The target was an archease domain-containing protein from Candidatus Uhrbacteria, or possibly one domain of it. The site was a largely helical surface where hydrophobic side chains lay among charged ones.

Target sequence: MGVTITSIEDARGILQKRKNIPIDEDYIHVILTFVLEIRANLGRNLVEVRLRPESFDRINSAPTVACLAIDALMAGQTPSRKKAYLTFREDGRTVEVKFLHV

Starting minibinder, 92 residues: SMSWEELVEELRKLVDKYVEEEHKEKLFKELDKLEERIKNYDPKDKKSRRKVKKSIVQVAYLVFKHGPDDDDKANEFFDILRELYKYFMVNQ

Structure prediction before any mutation:
Amino acid sequence: MGVTITSIEDARGILQKRKNIPIDEDYIHVILTFVLEIRANLGRNLVEVRLRPESFDRINSAPTVACLAIDALMAGQTPSRKKAYLTFREDGRTVEVKFLHV
Amino acid sequence: SMSWEELVEELRKLVDKYVEEEHKEKLFKELDKLEERIKNYDPKDKKSRRKVKKSIVQVAYLVFKHGPDDDDKANEFFDILRELYKYFMVNQ
Repeated sequence: MGVTITSIEDARGILQKRKNIPIDEDYIHVILTFVLEIRANLGRNLVEVRLRPESFDRINSAPTVACLAIDALMAGQTPSRKKAYLTFREDGRTVEVKFLHV
Repeated sequence: SMSWEELVEELRKLVDKYVEEEHKEKLFKELDKLEERIKNYDPKDKKSRRKVKKSIVQVAYLVFKHGPDDDDKANEFFDILRELYKYFMVNQ
């Protein structure tokens, strides 16, 4: 049984209440920057987001939380069971986002 | 298409409409800072671009933290923030 993230309230709860993931204000600001870049590129099947190395590492330190937050912040746009999948490129800077049906 | 001035004004209207009174001042102050940074924006200056980006993200953070829980209402904010972000992140 998994928890489906479908709202801003859910994303806020995950980001604020995760005990086993080092979530801090810097992580939240990076994820919001990342979400804004994704929203700027809506309509693409693959979105490439280029980050500073430290921001790349921040997202990569809790990628499941990032996916859940992205799904929640995008929920008003996609009522289906789409999920974000993140691929962290070897350059240490580029993150690819795909949105796939589950 | 809306100008950046119109987009910032729409954000102020949404703050007045949807944000609880105890949090309005913080958001209005951040929107004032965003507006000032946009007025002083120099597309040839990386620091100027970063200042605007930082202010847009800070407004998004305050909306995320203190804004409405309702998805449609929250997305009104984020749709506008996305448009502002596009305004300044596409121009290199």

The binder's third and fourth helices faced a patch formed by target I8, I28, L32, L36 and L73, bordered by E9, R12, H29, E37 and R39. All structures and outcomes here were computed, with each design judged at its predicted interface, and none was measured. Each candidate was compared with the incumbent, the best design up to that point.

The first candidate, Y85F, took the hydroxyl off a binder tyrosine that lay against target L36 and E37 and hydrogen-bonded to E37. It was predicted to bind worse and could not be placed reliably on the target. Phenylalanine keeps the ring, so the missing hydrogen bond was the likely cause.

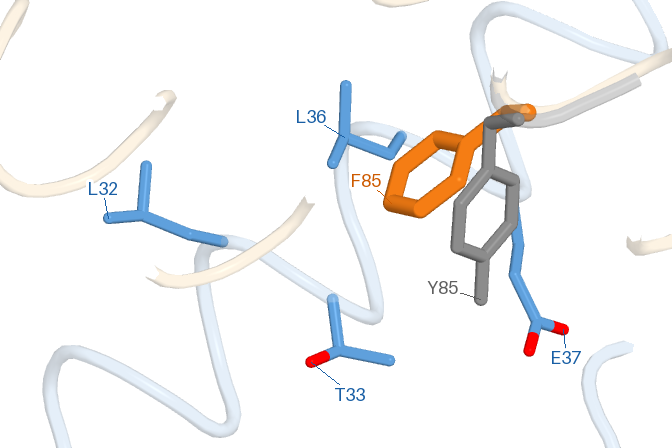
Y85F overlaid on the incumbent's pose near target L36 and E37, with the old side chain gray, the new one orange and target residues blue. These views use one predicted model apiece and draw its polar contacts as dashes; the description keeps to bonds found in a majority of the models.

Y61K replaced a ring that rested on target E25, I28, H29 and L32. The modelled interface deteriorated, leaving the binder's position uncertain. Lysine might pair with E25, but probably could not cover I28 and L32 as a ring did.

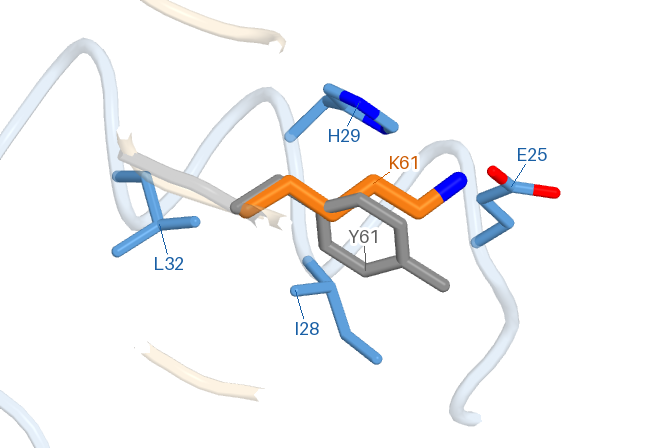
Y61K overlaid on the incumbent's pose near target E25, I28, H29 and L32.

N75W put tryptophan where an asparagine had hydrogen-bonded to target R39. The edit was expected to hurt, and no dependable complex emerged. Tryptophan lacks the amide oxygen that can accept a bond from arginine, and it may also have been too bulky.

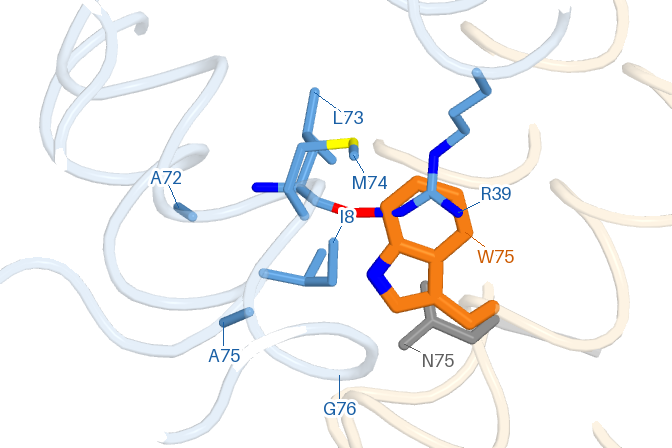
N75W overlaid on the incumbent's pose near target I8, R39 and L73.

D79Y/K86V changed both a salt-bridge partner of target R39 and a lysine leaning on target A40. This candidate was expected to be a weaker binder, with no settled placement. Losing the charge pair was a plausible cause, though the edits were not separated.

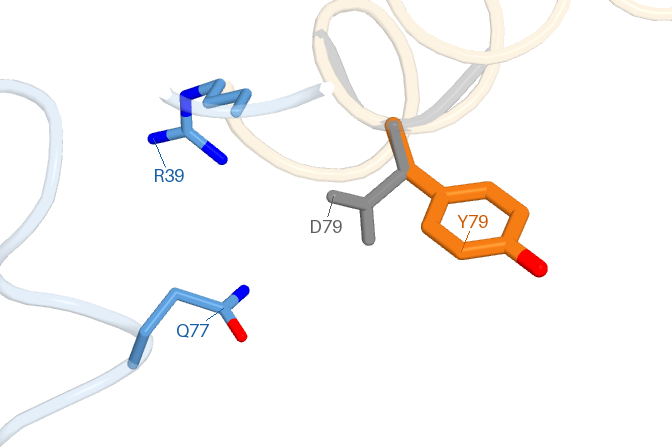
D79Y overlaid on the incumbent's pose near target R39 and Q77.

V57I/Y61E/D69L altered a valine touching target H29, the tyrosine over I28 and L32, and a loop aspartate that paired with target R12 while sitting near the like-charged E9. The trio was predicted to bind more weakly, and its docking was doubtful. A glutamate facing hydrophobic residues and target E25 looked unfavorable, but any of the edits could have contributed.

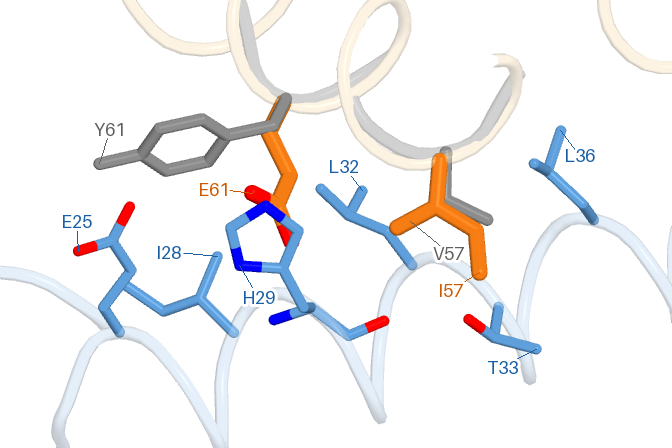
Y61E and V57I overlaid on the incumbent's pose near target E25, I28, H29 and L32.

F64Y added a hydroxyl to a ring nestled against target I8, R12 and L73, at a position whose backbone also hydrogen-bonded to R12. Binding was predicted to be worse, with no trustworthy arrangement of the chains. This greasy hollow may have offered the hydroxyl neither room nor a partner.

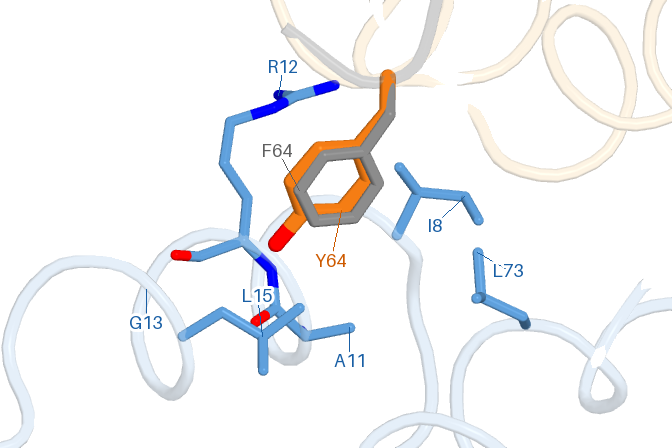
F64Y overlaid on the incumbent's pose near target I8, R12 and L73.

F64Y/F78Y/Y85N combined that edit with changes to a phenylalanine on target I8 and L73 and to the tyrosine on L36 and E37. The modelled interface deteriorated and gave no clear binding geometry. F64Y had already fared poorly alone, so little could be inferred about the other edits.

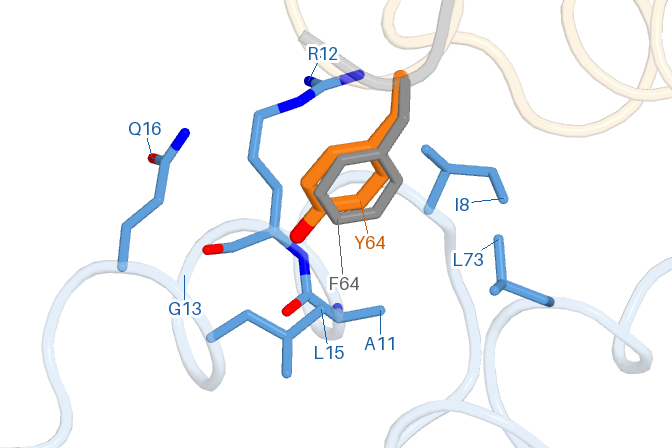
F64Y, from the triple edit, overlaid on the incumbent's pose near target I8, R12 and L73.

P68D/D69P/R82Q changed a loop proline that grazed target R12, the aspartate beside E9 and R12, and an arginine lying against target R39 and A40. This candidate was predicted to bind far more tightly and became the incumbent. D68 had no lasting contact, and P69 only brushed target I8 and E9. Q82 both touched and hydrogen-bonded to R39, and binder F78 now reached R39 too. Relief of repulsion between the two arginines was a reasonable explanation, although no edit was isolated.

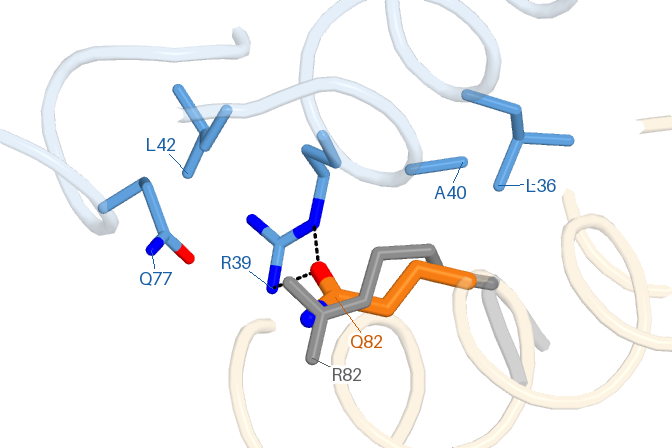
R82Q near target L36, R39 and A40.

F78E put an acid in place of the ring that now lay on target L32 and R39. It was expected to be a much weaker binder, and its location on the target was unresolved. Any attraction to R39 was probably outweighed by burying a charge beside L32.

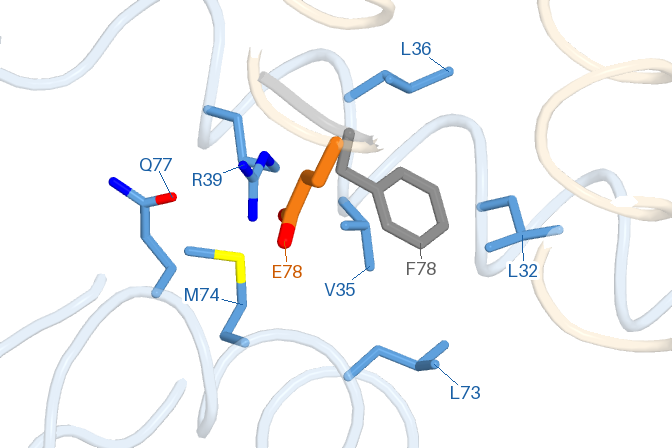
F78E overlaid on the incumbent's pose near target L32, L36 and R39.

F64D/F78Y changed that same ring along with F64, which in this incumbent touched target I8, R12, L15, I28 and L73. The pair was predicted to bind far worse and yielded no convincing complex. An aspartate among so many hydrophobic side chains was the likelier culprit, though F78Y was never tried alone.

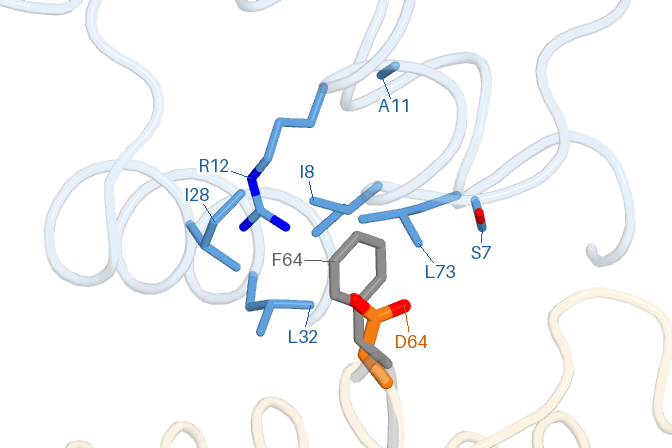
F64D near target I8, R12, I28 and L73.

F64R/A74R placed arginines at the F64 site and at an alanine touching target I8. The modelled interface deteriorated sharply, and the binder had no well-defined position. Long, positively charged side chains presumably suited neither the hydrophobic patch nor nearby target R12.

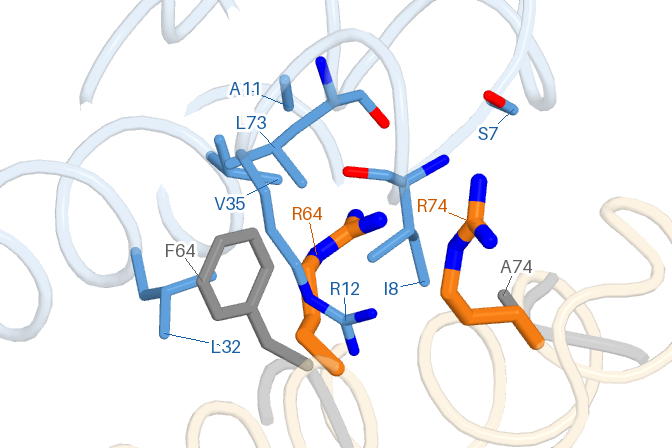
F64R and A74R overlaid on the incumbent's pose near target I8, R12 and L73.

D71N/L81N changed an aspartate resting on target S7 and a leucine in only glancing contact with target L36. The edits were expected to hurt badly, and no reliable placement was found. Such modest contacts did not explain the result, though L81 may have supported the binder's own fold.

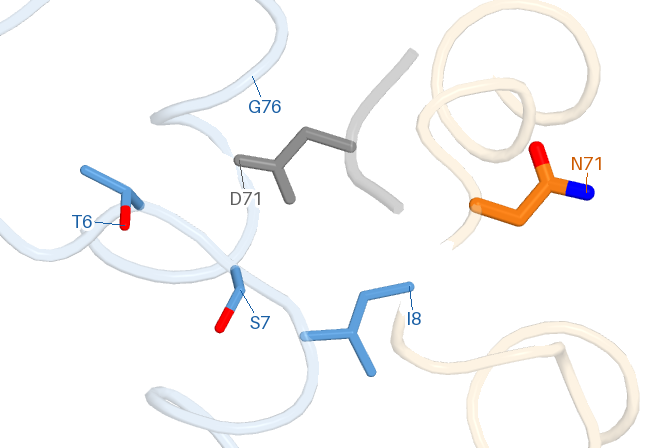
D71N overlaid on the incumbent's pose near target T6, S7 and I8.

Q82A trimmed the glutamine that touched and hydrogen-bonded to target R39. It was predicted to bind better and took over as the incumbent. A82 still touched R39, and binder A60 gained contact with target L32. The hydrogen bond was apparently dispensable, and a small, uncharged side chain may have let the helices settle closer.

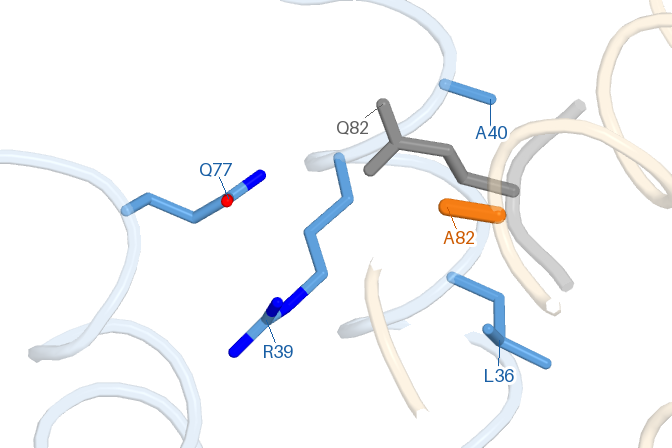
Q82A near target L36, R39 and A40.

P69D/D71N restored aspartate at a loop position that had no consistent target contact, and neutralized an aspartate that skimmed target T6, S7 and I8. The modelled interface improved, and both edits were carried forward. D69 regained its salt bridge to R12, despite lying against E9. N71 touched T6 and S7 and hydrogen-bonded to the backbone of T6 and I8, plausibly because an amide can both donate and accept. Either edit could have supplied the gain, but D71N's presence here cast suspicion on L81N in the earlier pair.

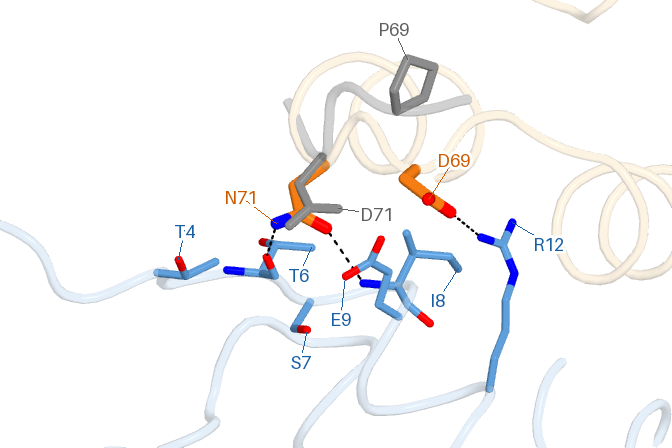
D71N and P69D near target T6, S7, I8, E9 and R12.

N71K exchanged that asparagine, with its bonds to the backbone of target T6 and I8, for lysine. The candidate was predicted to bind more weakly. K71 kept only a contact with S7, and binder F64 lost touch with I8. Lysine seemed unable to reproduce the short amide's grip on the backbone.

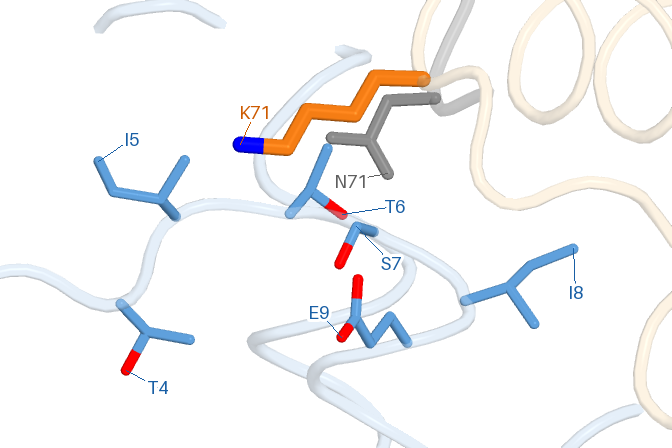
N71K near target T6, S7 and I8.

F78M substituted a flexible hydrophobic chain for the ring on target I8, L32 and R39. This was expected to hurt. M78 touched L36 and R39 instead, while binder Y61 lost target L32 and F64 lost target A11 and L15. The rigid ring had probably helped seat the neighboring aromatics.

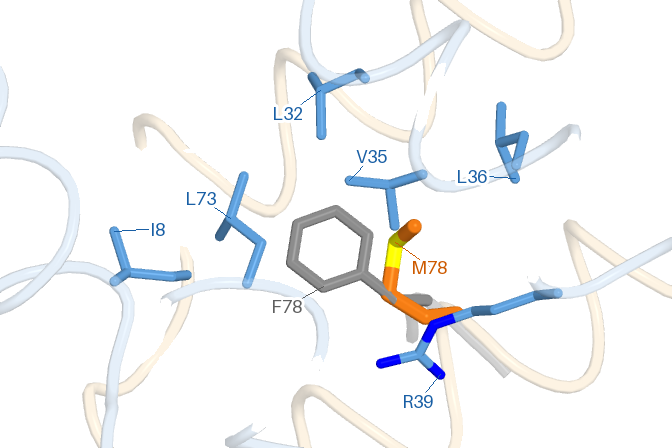
F78M near target I8, L32, L36 and R39.

F64L shrank the side chain that spanned target I8, A11, R12, L15, I28 and L73. The result was expected to be a weaker binder. L64 retained I8, L73 and the backbone bond to R12, but binder Y61 slipped off L32. New contacts from binder N71 and N75 to target A75 did not compensate. Leucine was probably too small to fill the hollow.

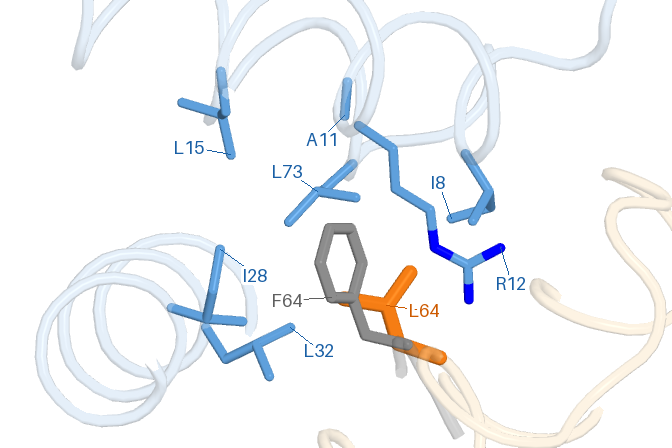
F64L near target I8, A11, R12, L15, I28 and L73.

The best design overall came from the P69D/D71N candidate and differed from the start by P68D/D71N/R82A. It was predicted to bind far better than the starting design, with a confidently modelled interface.

Final sequence: SMSWEELVEELRKLVDKYVEEEHKEKLFKELDKLEERIKNYDPKDKKSRRKVKKSIVQVAYLVFKHGDDDNDKANEFFDILAELYKYFMVNQ

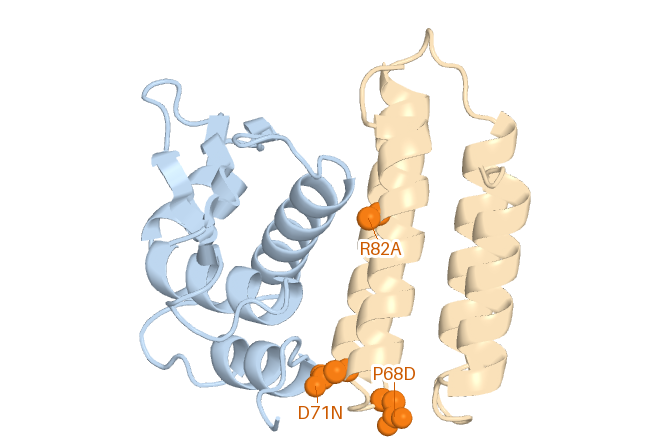
The final complex, with the target pale blue, the binder pale orange and side chains that differ from the start as orange spheres.

The predictions favored an aromatic core on the binder: F64 in the hollow around target I8, L15 and L73, F78 across I8, L32 and R39, and Y61 over I28, H29 and L32. Around that core, they favored Y85 with its hydroxyl for target E37 and an asparagine at 71 for the backbone of T6 and I8. Target R39 appeared best served by binder N75 and D79, with a small, neutral residue at 82. D69 paired with target R12, though its own contribution was not isolated. The predictions argued against charges at 61, 64 or 78, a hydroxyl at 64, aliphatic replacements for either phenylalanine, lysine at 71, tryptophan at 75 and, less certainly, arginine at 82 or a polar residue at 81.